# Editing an antibody Fv against a winged helix-turn-helix regulator

The target is a winged helix-turn-helix transcriptional regulator from Belliella kenyensis.

Target sequence: MKSNHGHFKIQSNWISYNDTQKKILQHLFYHNQATISELVEVTGINDKTVRLYLNQFIDNEKVIDRLSDKQRDKNAKYAFKKL

Starting Fv, with heavy (HC) and light (LC) chains each numbered sequentially: VH: EVQLQQSGAELVKPGASVKLSCTASGFGSTFFLIHWVKQRPEQGLEWIGRIQVKYGDTKYDPKFQGKATITADTSSNTAYLQLSSLTSEDTAVYYCARGFHMKYWGQGTTLTVSS VL: DIVLTQSQKFMSTSVGDRVSVTCKASQNIDFNLAWYQQKPGQSPKALIYSADDRNSGVPDRFTGSGSGTDFTLTISNVQSEDLAEYFCQQNYDPPFTFGGGTKLEIK

Here is the predicted structure of the unmutated complex.
Amino acid sequence: MKSNHGHFKIQSNWISYNDTQKKILQHLFYHNQATISELVEVTGINDKTVRLYLNQFIDNEKVIDRLSDKQRDKNAKYAFKKL
Amino acid sequence: EVQLQQSGAELVKPGASVKLSCTASGFGSTFFLIHWVKQRPEQGLEWIGRIQVKYGDTKYDPKFQGKATITADTSSNTAYLQLSSLTSEDTAVYYCARGFHMKYWGQGTTLTVSS
Amino acid sequence: DIVLTQSQKFMSTSVGDRVSVTCKASQNIDFNLAWYQQKPGQSPKALIYSADDRNSGVPDRFTGSGSGTDFTLTISNVQSEDLAEYFCQQNYDPPFTFGGGTKLEIK
């Protein structure tokens, strides 16, 4: 049986994430990848805050990758880092 | 063609309840927000609240807490606005709008509360 | 609640003019400001989001500008079909309040 939280590298930090952060991570787990625009619709949180959380997941937690080779790609996808 | 189709006009008595609907079609995703907006000629536009249709998460303007209940049915891509204990102050046009940036709007539903 | 003030309720213009509609927020909302057009008997139409981002299908003559507390919708080369009421809205913090509206009329 597949678990939403079973094999996340983030399991030890789950309790500390707020509801918006959890929604982002859960959506990426079930749907593999998403754009900023899609995550805004999922969470109901503005683009700036969604981008802030994604950057924290990328830079601080090192659990998310940005899937684009272009610096300014509004259609860039974000996904869990494959390890 | 993307569309938001709202239910028809309502004429109701004070003290009653009413449930308005907003159905999304032509969109590729079921992960979306629906907002509800009230418009009275002299009061302008008032944001009532929103729902994330897939997950059911809601947010309300405190002024409408207890008056408005927003729900959704994911299988039919429909959001609902229920208004309770109706008074003449609830007479208005009610719009639904889709997306965080409210790009798409329904045609509006006229509610008349009259004794 | 964040209050949005559109100080001019009515503005007069002529076809071909340049007109600016203003919106002032009661606190800093960064770029979280949208503009809508509403013609009589119609639903609002989304023009601008995030202060200066034009929605698809909106003519280039509609330009949004500003940040923080002071925002402007500029309509260059006004056309007869631009005669409508214009509303600003903030989506910085719920409730996502609207301005009082500005009716654009032709002389």

All structures and binding effects described here are computed predictions, not laboratory measurements.

## HC L33N/R50G

Problem: HC Leu33 and Arg50 both rest against target Gly44, and the arginine hydrogen-bonds to its backbone. What happens with asparagine and glycine in their places?

Solution: The variant ranks lower than the starting design, which remains the parent. No reliable binding pose emerges. Losing the cover around Gly44 may be responsible, though the edits cannot be judged separately.

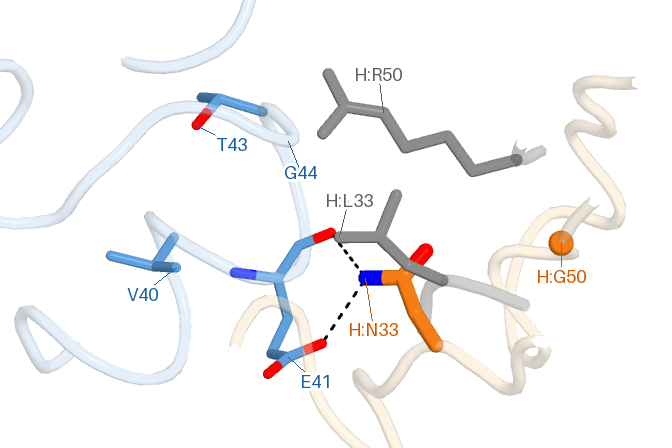
HC L33N/R50G near target Glu41 and Gly44, with old side chains gray, new ones orange and target residues blue. Here and below, any dashes link polar atoms that lie close in one sampled model; the text goes by what most predictions agree on, which may be fewer bonds.

## HC G28S/D57Y

Problem: HC Gly28 has no stable target contact, while HC Asp57 forms a salt bridge with target Lys23. How do serine and tyrosine compare?

Solution: This pair comes out far ahead in the prediction and becomes the parent. HC Ser28 makes no lasting contact, and HC Tyr57 lies against Lys23. HC Tyr55 gains hydrogen bonds to target His27 and His31, HC Leu33 reaches target Glu41, and HC His101 loses its bond to target Asp47. The new ring may settle its loop against the target, although the serine could also contribute.

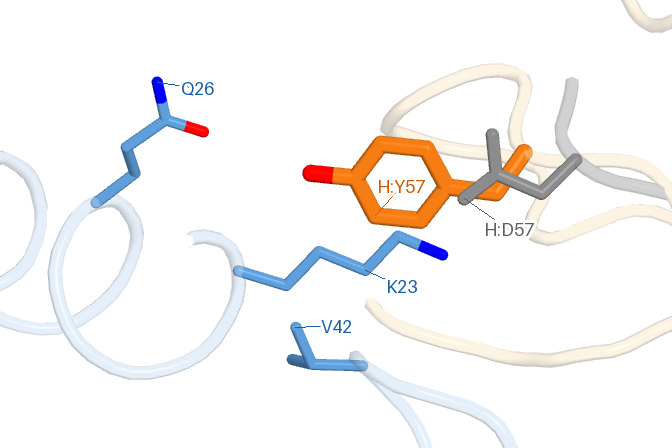
HC D57Y beside target Lys23, Gln26 and Val42.

## HC Y57E/F100L

Problem: HC Tyr57 touches target Lys23. HC Phe100 nestles among target Val40, Gly44, Ile45 and Asn46, with a backbone hydrogen bond to Glu41. What do glutamate and leucine do here?

Solution: The variant ranks far lower and cannot be placed reliably on the target. Both edits remove an aromatic ring, and either loss could matter.

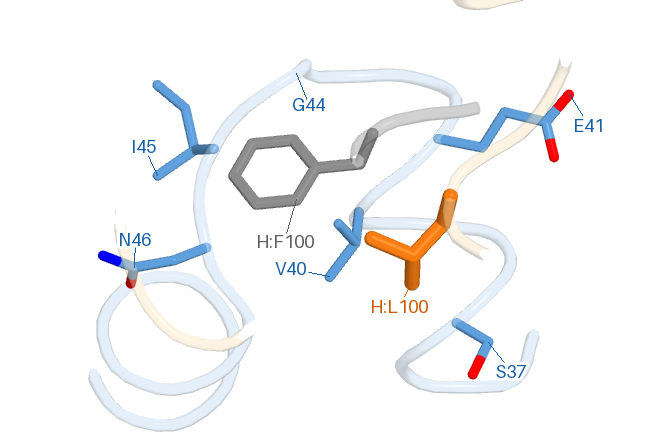
HC F100L among target Val40, Gly44, Ile45 and Asn46.

## HC F100V

Problem: Suppose only HC Phe100 changes, presenting valine to the target patch from Val40 to Asn46. Which way does the ranking move?

Solution: It moves far lower, and no convincing pose is found. A short, branched side chain probably cannot span the surface that the ring covers.

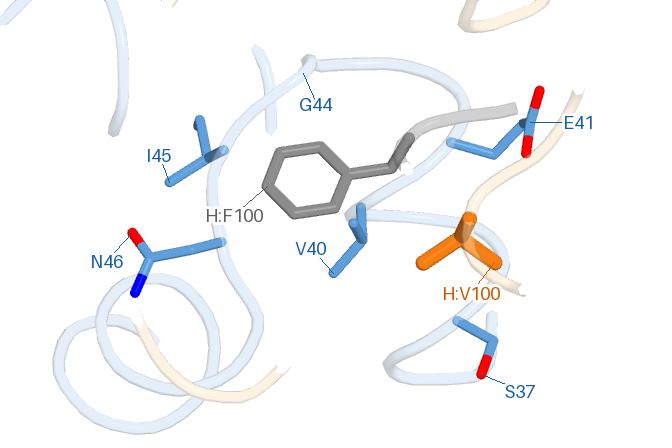
HC F100V facing target Val40, Glu41, Gly44 and Asn46.

## HC Y57A

Problem: HC Tyr57 leans on target Lys23. What follows from trimming it to alanine?

Solution: Alanine comes out behind in the prediction. It only grazes Lys23, and HC Tyr55 loses its bonds to the target histidines. HC Leu33 adds a backbone hydrogen bond to target Glu41 and LC Phe31 meets target Lys48, apparently without compensating. The ring at HC 57 therefore seems to support its neighbour as well as making its own contact.

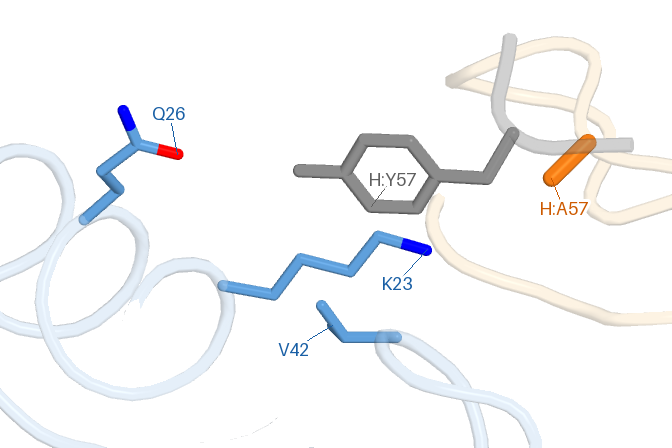
HC Y57A next to target Lys23, Gln26 and Val42.

## HC L33N/F100R

Problem: HC Leu33 contacts target Glu41 and Gly44, and HC Phe100 covers the adjoining patch. How do the polar asparagine and charged arginine fare?

Solution: Together they rank far lower, leaving the pose uncertain. Lost hydrophobic packing is a plausible cause, with each edit's share unknown.

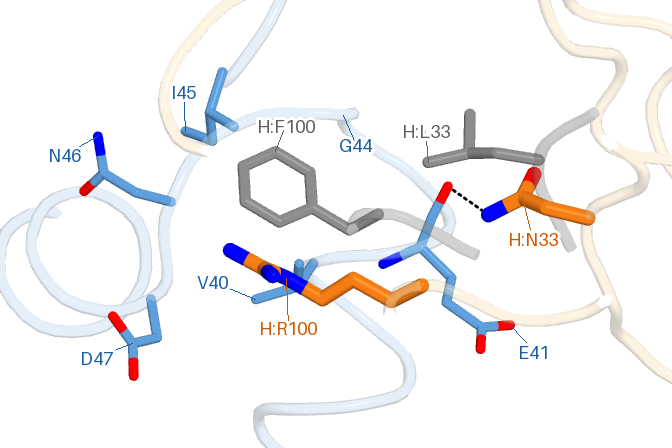
HC L33N/F100R near target Val40, Glu41, Gly44 and Asp47.

## HC Y57D / LC D52S

Problem: HC Tyr57, against target Lys23, returns to aspartate, while LC Asp52, which has no regular contact, becomes serine. Where does this variant land?

Solution: It lands behind the parent in the prediction. Salt bridges return between HC Asp57 and target Lys23, and between LC Asp30 and target Lys48. However, HC Tyr55 loses its histidine bonds and HC Leu33 leaves target Glu41. Exposed charge pairs compete with water and may be worth less than the contacts surrendered.

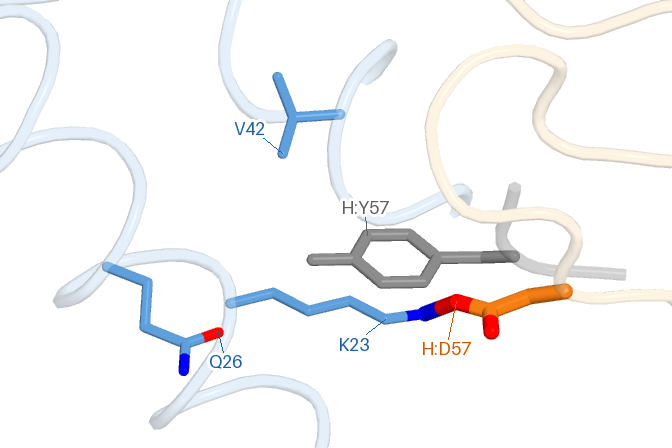
HC Y57D with target Lys23, Gln26 and Val42.

## LC P94L

Problem: LC Pro94, in CDR-L3, makes no consistent contact with the target. Does leucine change anything?

Solution: The variant ranks higher and is the new parent. LC Leu94 has no stable contact either, but HC Leu33 gains a backbone hydrogen bond to target Glu41. Releasing proline's backbone constraint might let neighbouring loops adjust.

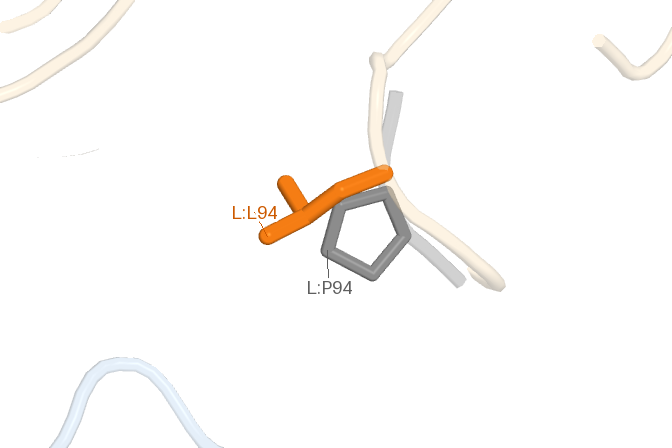
LC P94L, with no target residue near enough to draw.

## HC R50D/F100R

Problem: HC Arg50 bonds to the backbone of target Gly44, a residue HC Phe100 also touches. What if they become aspartate and arginine, respectively?

Solution: The prediction puts this variant far behind, without a dependable pose. Aspartate cannot donate arginine's hydrogen bond, and the aromatic ring is gone again, so either edit could be the cause.

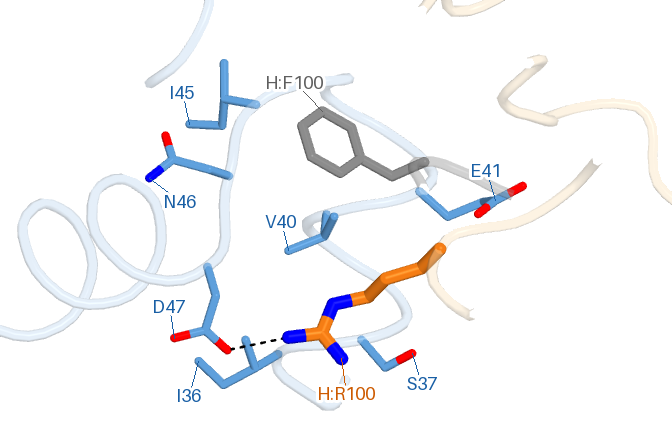
HC F100R amid target Val40, Glu41, Ile45 and Asn46.

## HC F31Q

Problem: HC Phe31 sits against the target's helical surface at His27 and His31. How does glutamine suit that site?

Solution: Glutamine ranks far lower, and the Fv finds no well-defined placement. A flexible amide is probably a poor substitute for a broad ring against the histidines.

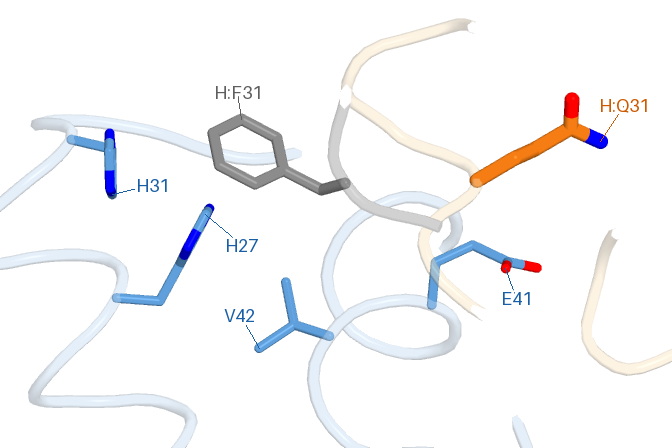
HC F31Q laid onto the parent's pose, near target His27, His31 and Val42.

## HC F31L

Problem: What if HC Phe31, beside those same target histidines, becomes the hydrophobic leucine?

Solution: This too comes out far behind in the prediction. HC Leu31 touches target His27, Glu38 and Val42 but misses His31. Together with the glutamine result, this suggests that the ring's shape and reach matter beyond hydrophobicity.

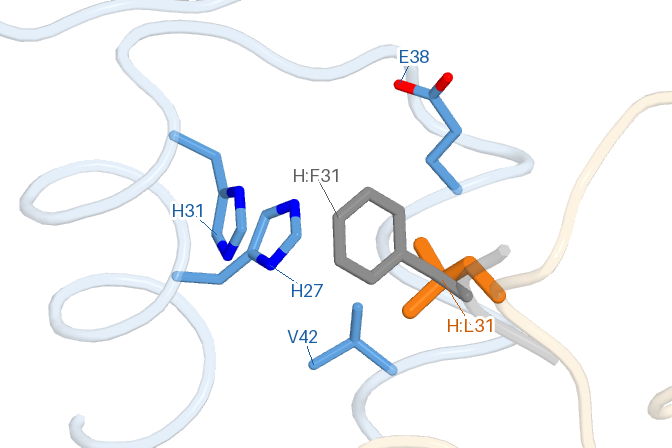
HC F31L against target His27, His31, Glu38 and Val42.

## HC Y57D / LC F96W

Problem: Aspartate replaces HC Tyr57 at target Lys23, and tryptophan replaces LC Phe96, which lacks a stable target contact. What is the net effect?

Solution: The combination ranks far lower. HC Asp57 pairs with Lys23, and LC Trp96 gains no lasting contact. HC Leu33 loses its packing against target Glu41, and HC Tyr55 its bond to target His31. Removing the tyrosine is the likelier cause, but this variant does not isolate it.

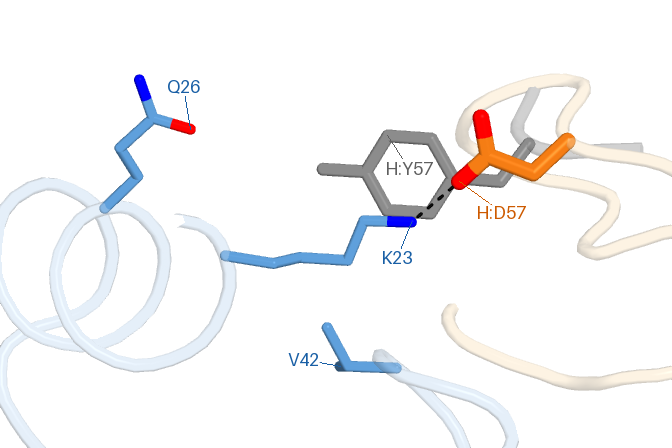
HC Y57D alongside target Lys23, Gln26 and Val42.

## HC I34M

Problem: HC Ile34, in CDR-H1, has no persistent contact with the target. How does methionine compare?

Solution: Methionine comes out ahead in the prediction, and this variant becomes the parent. The new residue makes no steady contact either, so the contacts do not explain the gain.

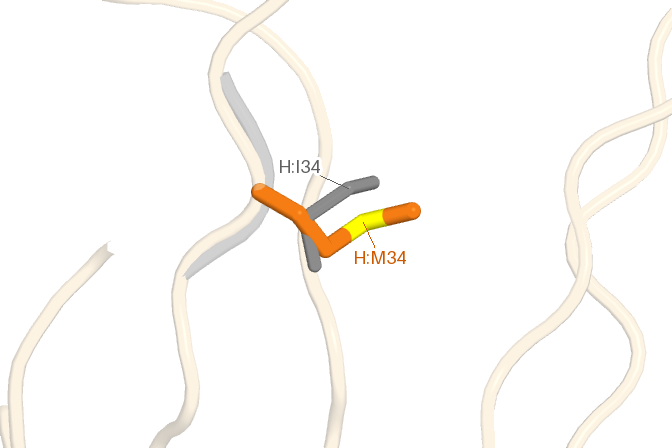
HC I34M, with no target residue within drawing distance.

## HC Y57D

Problem: With nothing else edited, how does aspartate compare with HC Tyr57 against target Lys23?

Solution: Aspartate ranks far lower. The salt bridge forms, but HC Tyr55 loses its bond to target His31, and HC Phe31 shifts from target Glu38 to Val42. As with alanine, removing the ring appears to disturb contacts beyond the edited position.

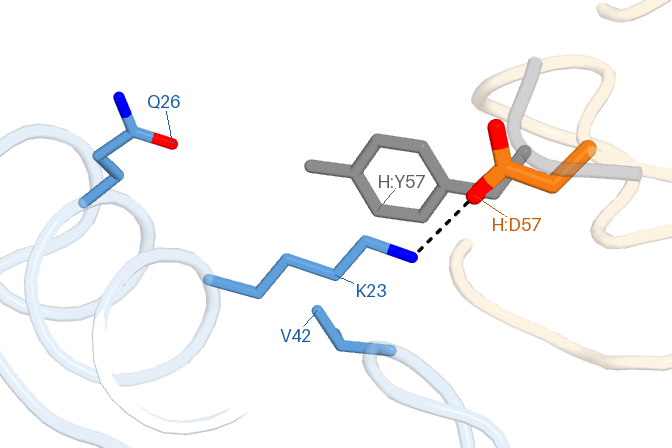
HC Y57D near target Lys23, Gln26 and Val42.

## HC L33Y

Problem: HC Leu33 fits against target Glu41 and Gly44, with a backbone hydrogen bond to the glutamate. What does the larger tyrosine bring?

Solution: The variant falls far behind in the prediction. HC Tyr33 keeps those contacts and adds target Thr43, but HC Phe31 loses target Glu38 and HC Arg50 no longer presses against Gly44. The extra bulk may displace its neighbours.

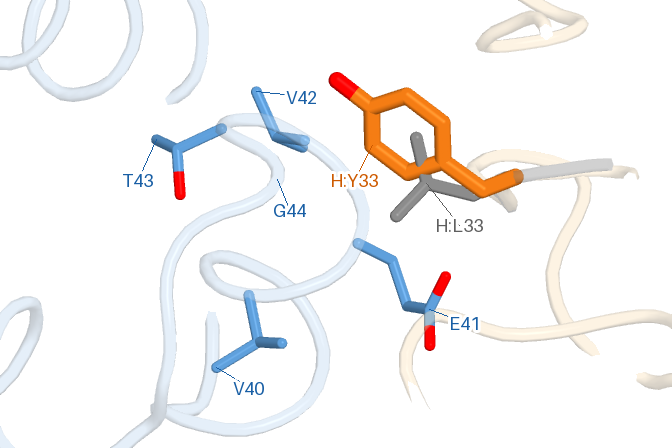
HC L33Y beside target Glu41, Thr43 and Gly44.

## HC G28S/I34M/D57Y / LC P94L

The best design carries these four edits. It ranks far higher than the start, and its interface is predicted with moderate confidence.

Final sequence: VH: EVQLQQSGAELVKPGASVKLSCTASGFSSTFFLMHWVKQRPEQGLEWIGRIQVKYGYTKYDPKFQGKATITADTSSNTAYLQLSSLTSEDTAVYYCARGFHMKYWGQGTTLTVSS VL: DIVLTQSQKFMSTSVGDRVSVTCKASQNIDFNLAWYQQKPGQSPKALIYSADDRNSGVPDRFTGSGSGTDFTLTISNVQSEDLAEYFCQQNYDLPFTFGGGTKLEIK

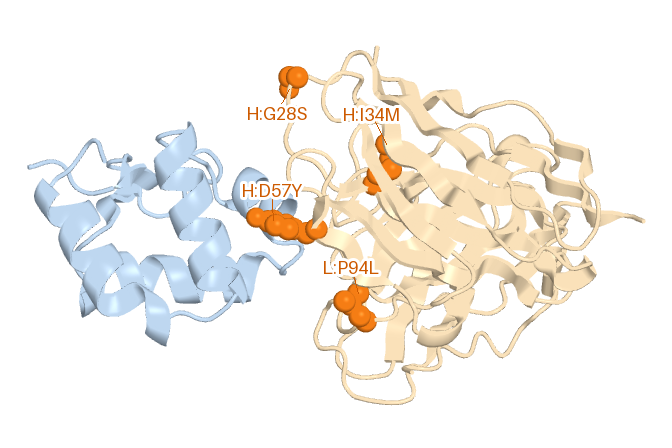
The final complex, with the target pale blue, the binder pale orange and side chains that differ from the start as orange spheres.

What does this target want from a binder? The predictions favor a heavy-chain interface built on aromatic side chains: HC Phe31 against target His27, His31 and Glu38, HC Phe100 across target Val40 and the Gly44 to Asn46 loop, and HC Tyr57 along target Lys23. At HC 33, they prefer a medium-sized hydrophobe, leucine, over target Glu41 and Gly44.

Modelled hydrogen bonds complete the site, running from HC Tyr55 to the target histidines, and from HC Arg50 and Gln52 to the target backbone at Gly44 and Glu41, respectively. None of these donors is tested alone. Away from direct contact, LC Leu94 and HC Met34 each improve the ranking.

The predictions disfavor smaller or charged replacements for the rings at HC 31, 57 and 100, and the bulk of tyrosine at HC 33. In particular, they argue against giving up HC Tyr57 for a salt bridge to target Lys23.